# Nanobody design against a Streptosporangium STAS domain-containing protein

Target sequence: MSHFSVSVTDYCDCSVIALDGDLDVLSVPLLQQVLGDTLARGRTHLVIDAAKLTFCDSTGIWALAEGHRRAAAAGGRLTLAYVHGVLKRLLEITRQAGLLPLDVEFITTLEW

Starting nanobody, numbered sequentially along the chain like the target: QVQLVESGGGLVQAGGSLRLSCAASGFTSSLLIMHWYRQAPGKEREWVAAIFSGGGGTHYADSVKGRFTISRDNAKNTVYLQMNSLKPEDTAVYYCNVDDFPDGGPPYNYWGQGTQVTVSA

Computed backbone of the complex, before any changes:
């Protein structure tokens, strides 16, 4: 059985949302709920920790882009950390095709 | 009108092989990602494999790596799943899912009707 889990850790200046598993049409609703709850708590500077993300599709990318739009509307931002594998390839493809206005900042292989 | 038609399912003995096909039609933009999912009786639907257009490659769930191969024919908008060394645990309805990302809108995520694969001991 495929699995997906999300955990949130609040730091002084951001909230880290760690993804574990596959971010796709089946799991995006859980991420959307967590993003909504985090923003509702007034946490507007969000970091998606993708270190344990094993798969992502365009539904997943769209959910991340929506998270960024919502955070930006609240005066914050959403950034991606540890972008690798399938997510990295999908972001490159969608950016090259002009399919999303992805101004999400990558915190990729850079150390913390 | 968007349509996904799966075929190639059937009954096979453990250790055997099947090849599934999913033909996609009615799309107005390039298909970005084509997937296979499966759902066994009494279980949640799970992702099996994906193939990206534009050189993003192929990706597999751990449970099928080394046994299943996804491929596509872009000229025909058709994706294939070659399933080798089948196990009773692979018994499920297999669904094609197409994930496309048209300009200016949310991604399209369309499901086929499914094709049954039954692997007997």
């Amino acid at each position: 059985m495929s699995h997906f889990s999300v955990s949130v850790t609040d730091y002084c200046d951001c909230s880290v949302i760690a993804l574990d598993g596959d971010l796709d049409v089946l799991s995006v609703p859980l991420l959307q709920q967590v993003l909504g709850d985090t923003l509702a708590r007034g946490r507007t500077h969000l970091v998606i920790d993708a270190a344990k993300l094993t798969f992502c599709d365009s539904t997943g990318i769209w959910a991340l882009a929506e998270g960024h739009r919502r955070a930006a509307a609240a005066g914050g931002r959403l950034t991606l950390a540890y972008v690798h594998g399938v997510l990295k390839r999908l972001l490159e493809i969608t950016r090259q095709a002009g399919l999303l206005p992805l101004d999400v900042e990558f915190i990729t292989t850079l150390e913390w | 009108q968007v349509q996904l038609v799966e075929s190639g399912g059937g009954l096979v003995q453990a250790g055997g092989s099947l090849r599934l096909s999913c033909a996609a039609s009615g799309f107005t933009s390039s298909l970005l990602i084509m997937h296979w999912y499966r759902q066994a009786p009494g279980k949640e639907r799970e992702w099996v494999a994906a193939i990206f257009s534009g050189g993003g490659g192929t990706h597999y769930a751990d449970s099928v790596k080394g046994r299943f191969t996804i491929s596509r024919d872009n000229a025909k908008n058709t994706v294939y799943l070659q399933m080798n060394s089948l196990k009773p645990e692979d018994t499920a309805v297999y669904y094609c899912n197409v994930d496309d990302f048209p300009d200016g809108g949310p991604p399209y995520n369309y499901w086929g009707q499914g094709t049954q694969v039954t692997v007997s001991a």

All structures and outcomes described here are computed, not measured.

## Trial 1: D100L, P107T

The starting nanobody is the first reference, the design to beat. In its CDR3, D100 has no steady contact, while P107 rests against target S58 and W62. Changing both is predicted to impair binding. No reliable pose emerges, possibly because threonine lacks the ring that stiffens the loop.

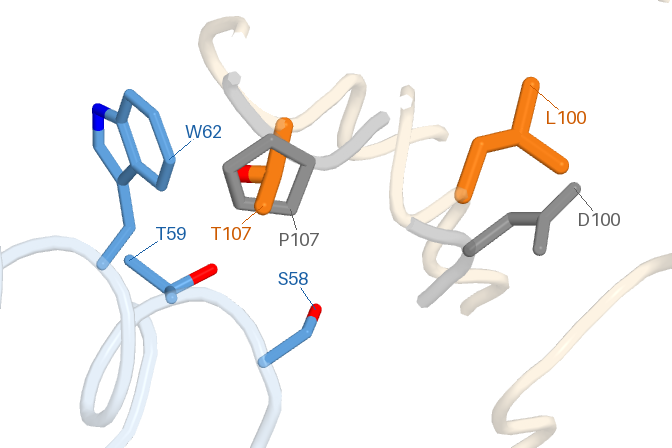
P107T and D100L with target S58, T59 and W62 (old side chains gray, new ones orange, target blue). In every panel, a dashed line is a polar contact in that particular model; the discussion ignores those that don't recur across predictions.

## Trial 2: G54A, G104N, P106V

G54 in CDR2 and G104 in CDR3 make no lasting contacts, and P106 lies against target W62. The variant is a poorer predicted binder and cannot be placed with confidence. Glycine and proline both shape turns, so the loop conformations may suffer.

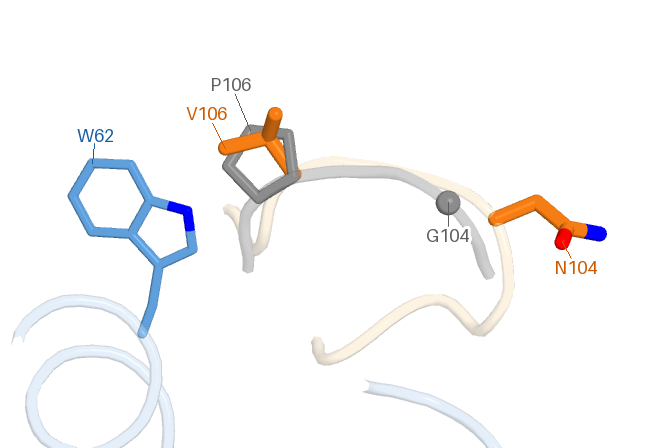
P106V and G104N overlaid on the reference pose, with target W62.

## Trial 3: S53K, G54L, G55D

None of these CDR2 residues touches the target consistently. The modelled interface improves, and the variant becomes the reference. L54 meets target I93 and D55 forms a salt bridge with target R89, while K53 finds no partner. Hydrophobic and charged contacts plausibly suit this mixed helical surface, though their contributions are not separated.

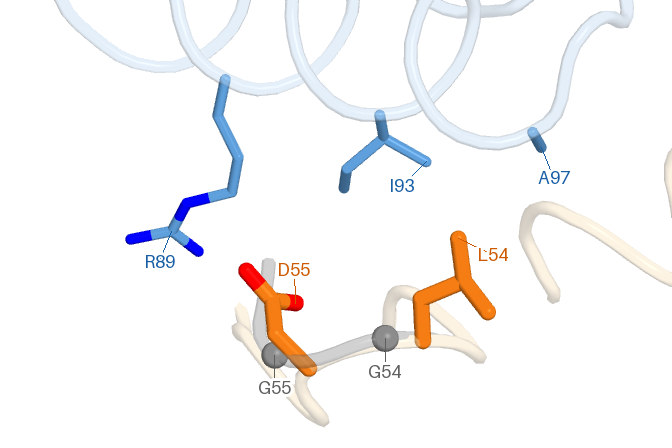
G55D and G54L with target R89, I93 and A97.

## Trial 4: L32Y, D55N, G57Y

L32 in CDR1 contacts target L90 and L99. In CDR2, D55 pairs with target R89, which G57 grazes. The changes are predicted to be damaging.

N55 gives up the salt bridge and lies against target I93, Y57 leans on target R89, and new hydrogen bonds form elsewhere. However, Y32 has no steady contact, binder F101 loses target L99, and binder P107 loses target S58. The lost packing may outweigh the gains.

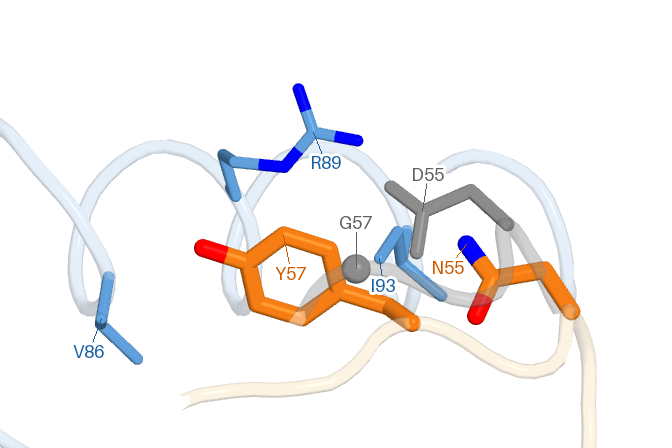
D55N and G57Y with target V86, R89 and I93.

## Trial 5: D99E, G105R, P106D

In CDR3, D99 hydrogen-bonds to the side chain and backbone of target S58, despite the like charge of target D57 nearby. G105 brushes target W62, and P106 sits against it. Predicted binding is much weaker, with no dependable pose. The longer glutamate may misplace the hydrogen bonds, and aspartate is probably a poor substitute for proline against an aromatic ring.

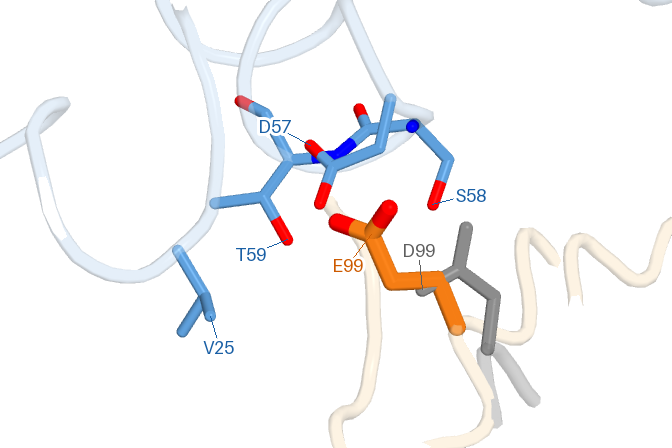
D99E overlaid on the reference pose, with target V25, D57, S58 and T59.

## Trial 6: L54R, D103E

L54 in CDR2 contacts target I93, while D103 in CDR3 has no regular partner. This pair is predicted to be advantageous and is carried forward. R54 only skims target I93 and Q96, and E103 skims target L99. Binder F101 gains contact with target T94, so CDR3 may be better seated, but these light contacts do not clearly explain the result.

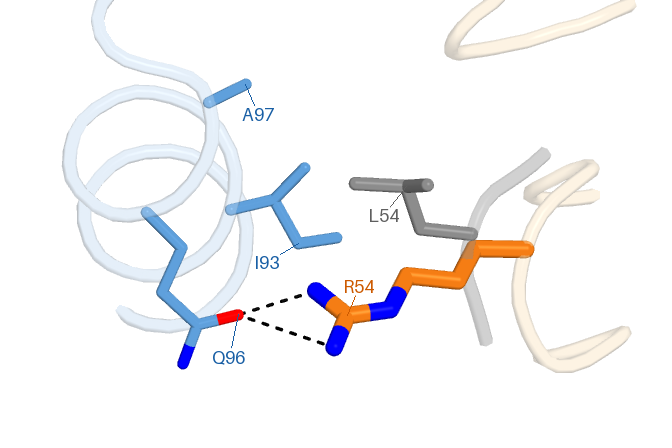
L54R with target I93, Q96 and A97.

## Trial 7: L32F, H35I

Both positions are in CDR1, where L32 touches target L99 and H35 touches target F55. The modelled interface deteriorates sharply, leaving no convincing pose. Phenylalanine may fit the leucine's space badly, or isoleucine may fail to replace histidine's flat, polar ring.

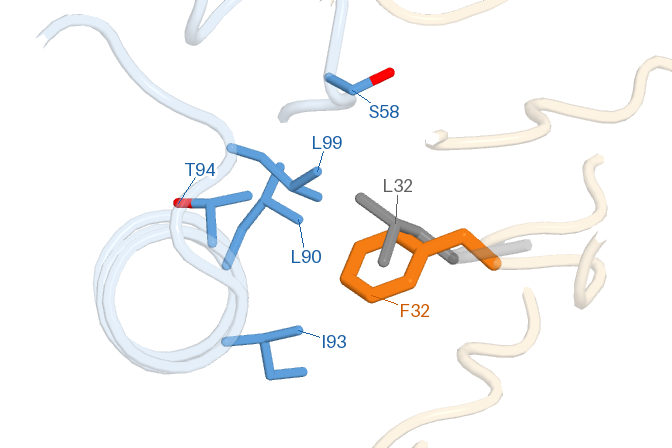
L32F overlaid on the reference pose, with target L90, I93, T94 and L99.

## Trial 8: F101I, P106L

In CDR3, F101 spans target S58, W62, T94 and L99, and P106 also contacts target W62. The variant is a far poorer predicted binder.

L106 still reaches target W62, but I101 keeps only target S58. Binder Y37 loses target D24, while binder H59 and D99 pick up target F55 and D57, respectively. Isoleucine appears too small to fill the phenylalanine's site, although the proline change may contribute.

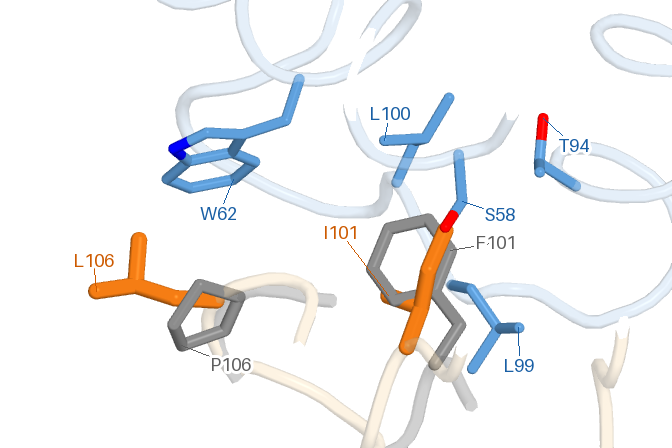
F101I and P106L with target S58, W62, T94, L99 and L100.

## Trial 9: G57Q, D99H, P106F

Binder G57 lightly touches target R89, D99 hydrogen-bonds to target S58, and P106 rests on target W62. Together the changes are predicted to be severely damaging. No trustworthy pose results. Histidine removes the charge clash with target D57, but may be unable to reproduce aspartate's hydrogen bonds.

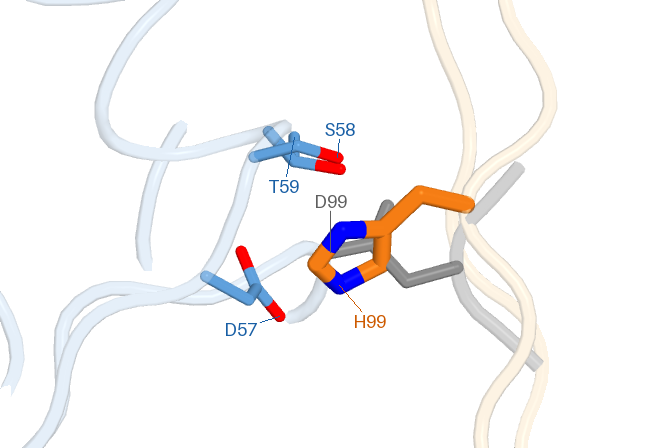
D99H with target D57, S58 and T59.

## Trial 10: F52E, G105Y, N109R

F52 in CDR2 covers target V86, R89, L90 and I93. In CDR3, G105 grazes target W62, while N109 touches target V25 and hydrogen-bonds to target T59. The variant is predicted to bind far more weakly, and its placement is uncertain. Glutamate probably suits F52's largely hydrophobic patch poorly, and arginine may be too long for N109's hydrogen bond.

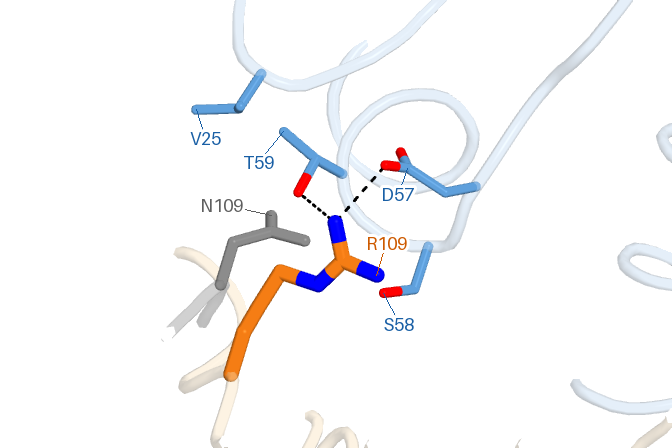
N109R with target V25, D57, S58 and T59.

## Trial 11: N97D, P106T

In CDR3, N97 just reaches target V25 and P106 contacts target W62. This pair is predicted to impair binding greatly, and no reliable pose is found. Losing proline may loosen the loop, while D97 adds negative charge near an already acidic surface.

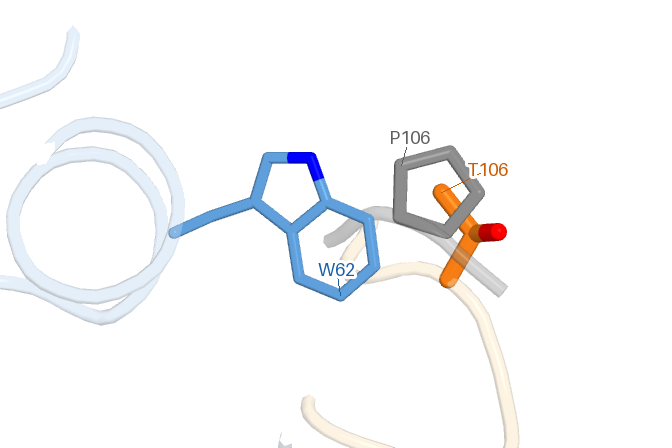
P106T overlaid on the reference pose, with target W62.

## Trial 12: G105Y, P106G, P107T

These consecutive CDR3 residues all meet target W62, G105 only lightly, and P107 also touches target S58. The modelled interface deteriorates badly, with no settled pose. Removing both prolines likely dismantles a rigid surface that fits the tryptophan.

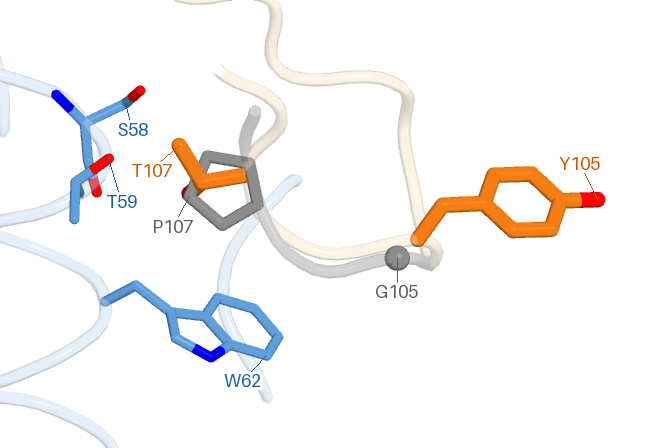
P107T and G105Y overlaid on the reference pose, with target S58, T59 and W62.

## Trial 13: A50M, D55Y

In CDR2, A50 sits against target F55, and D55 makes the salt bridge to target R89. The result is a much poorer predicted binder that cannot be confidently positioned. Both new side chains are larger, so crowding is a plausible cause, particularly where the short alanine already reaches the target.

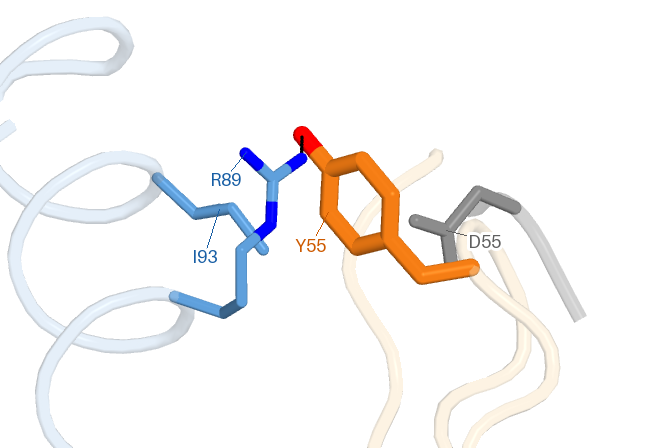
D55Y with target R89 and I93.

## Trial 14: L32M, D99G, G105P

Binder L32 contacts target L99, D99 hydrogen-bonds to target S58, and G105 brushes target W62. The combination is predicted to be highly damaging and yields no credible pose. Glycine cannot make aspartate's side-chain hydrogen bonds, and moving flexibility from position 105 to 99 may reshape CDR3.

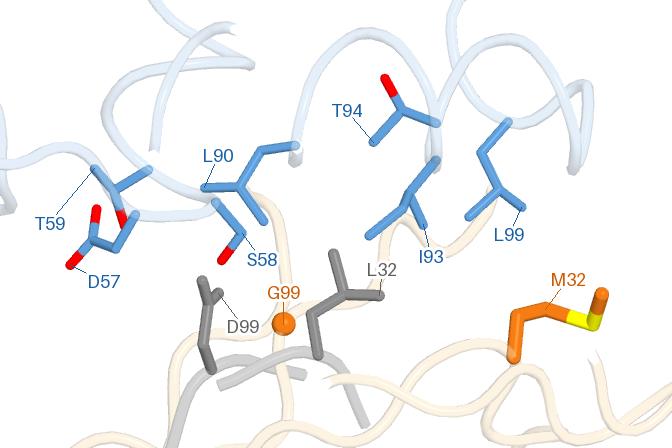
D99G and L32M with target D57, S58, T59, L90 and L99.

## Trial 15: L32I, H35S, D99Y

Binder L32 lies against target L99 and H35 against target F55, while D99 bonds to target S58. Predicted binding is far weaker, and the pose is unresolved. Serine may leave a gap at position 35, and tyrosine may overfill the small polar site at 99.

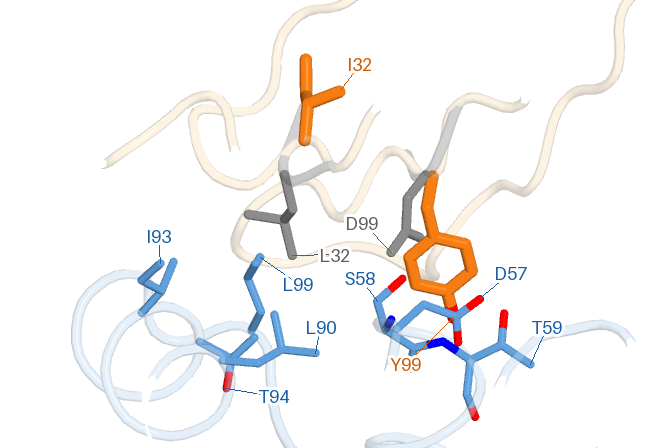
D99Y and L32I overlaid on the reference pose, with target D57, S58, T59 and L90.

## Trial 16: K53S, D55G

These CDR2 changes restore the starting residues. K53 has no steady contact, whereas D55 is paired with target R89. The variant is predicted to bind more tightly and becomes the reference.

S53 makes no lasting contact, and G55 only grazes target R89 and I93. Binder H35 gains packing and a hydrogen bond with target D57, and binder H59 meets target F55, although binder D99 loses its bond to the target S58 side chain. The salt bridge is therefore dispensable here, perhaps because glycine lets the nanobody settle more favorably.

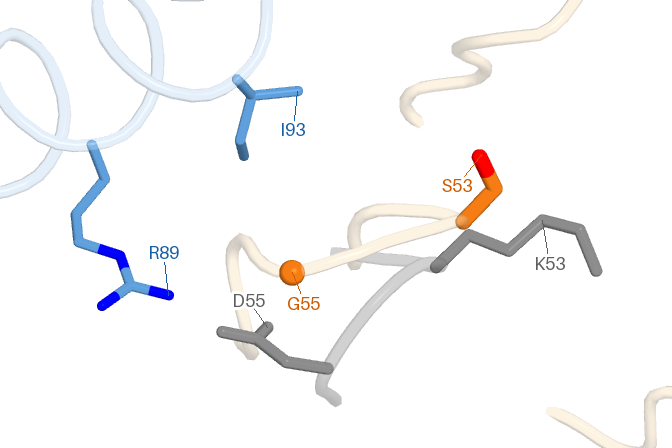
D55G and K53S with target R89 and I93.

## Trial 17: L31R, G104R, N109S

L31 in CDR1 contacts target I93 and L99. In CDR3, G104 skims target W62 and L99, while N109 touches target V25 and hydrogen-bonds to target T59. The modelled interface deteriorates greatly.

The nanobody adopts a different pose, in which R31 keeps only target L99, R104 has no steady partner, and S109 touches target D57. Long, charged side chains beside a hydrophobic patch, or the lost hydrogen bond, may drive the shift.

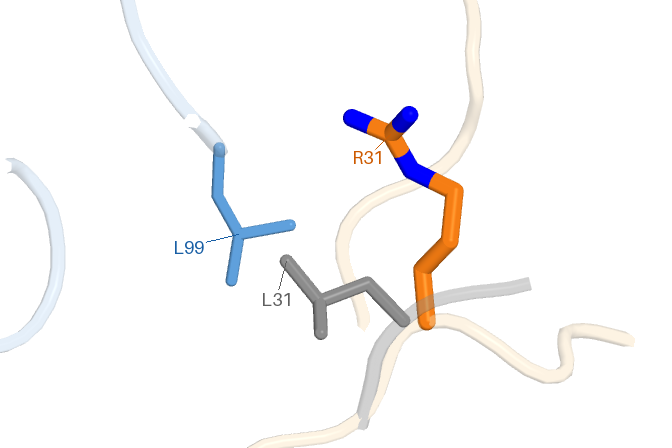
L31R with target L99, the reference overlaid on the variant's pose.

## Trial 18: A50M, G56A, P107S

Binder A50 contacts target F55, G56 brushes target R89 and I93, and P107 rests on target S58, T59 and W62. The changes are predicted to impair binding severely, with no dependable pose. Crowding at position 50 and a less rigid CDR3 are both possible causes.

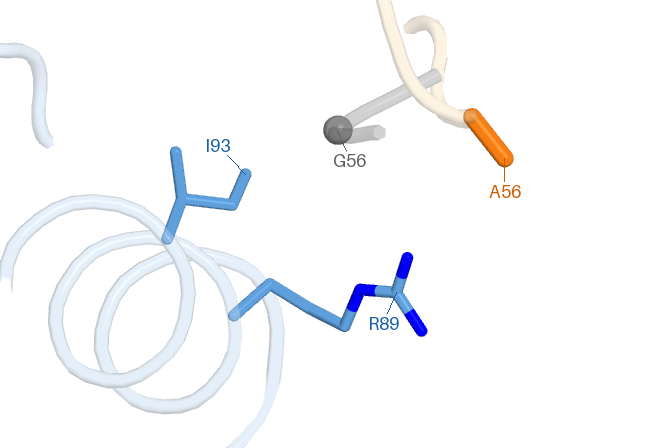
G56A overlaid on the reference pose, with target R89 and I93.

## Final design

The best design comes from trial 16: QVQLVESGGGLVQAGGSLRLSCAASGFTSSLLIMHWYRQAPGKEREWVAAIFSRGGGTHYADSVKGRFTISRDNAKNTVYLQMNSLKPEDTAVYYCNVDDFPEGGPPYNYWGQGTQVTVSA

It is a far better predicted binder than the start, with a moderately confident interface. Only G54R and D103E distinguish the two. Neither residue makes a firm contact, so their benefit may be indirect.

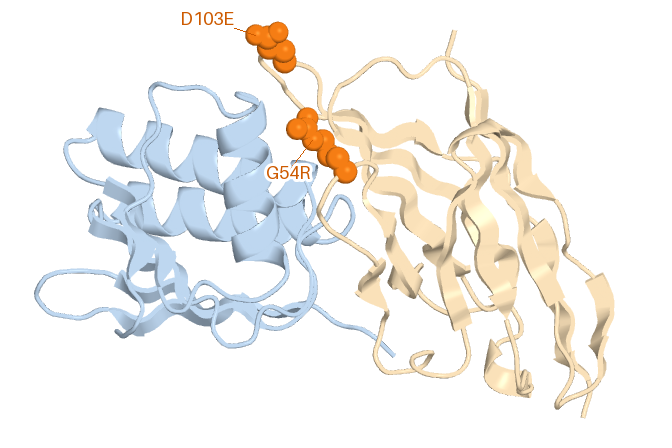
The final complex, with the target pale blue, the nanobody pale orange and side chains that differ from the start as orange spheres.

## What this target wants from a binder

The predictions favor hydrophobic coverage: a large aromatic at binder position 101 across target W62, T94, L99 and L100, another at 52 against target V86, L90 and I93, and leucine at 31 beside target I93 and L99. Prolines at 106 and 107 suit target W62. Binder H35, W47, a small A50 and H59 surround target F55, while framework Y37, R45 and W111 cover target D24, V25 and L26.

Compact polar side chains appear to suit target D57, S58 and T59, which take hydrogen bonds from binder H35, D99 and N109. Every variant replacing binder L32, D99, P106 or P107 fares worse, though always with accompanying changes. The predictions argue against added bulk or charge at these closely fitted sites, and against valuing a peripheral salt bridge to target R89 above the overall fit.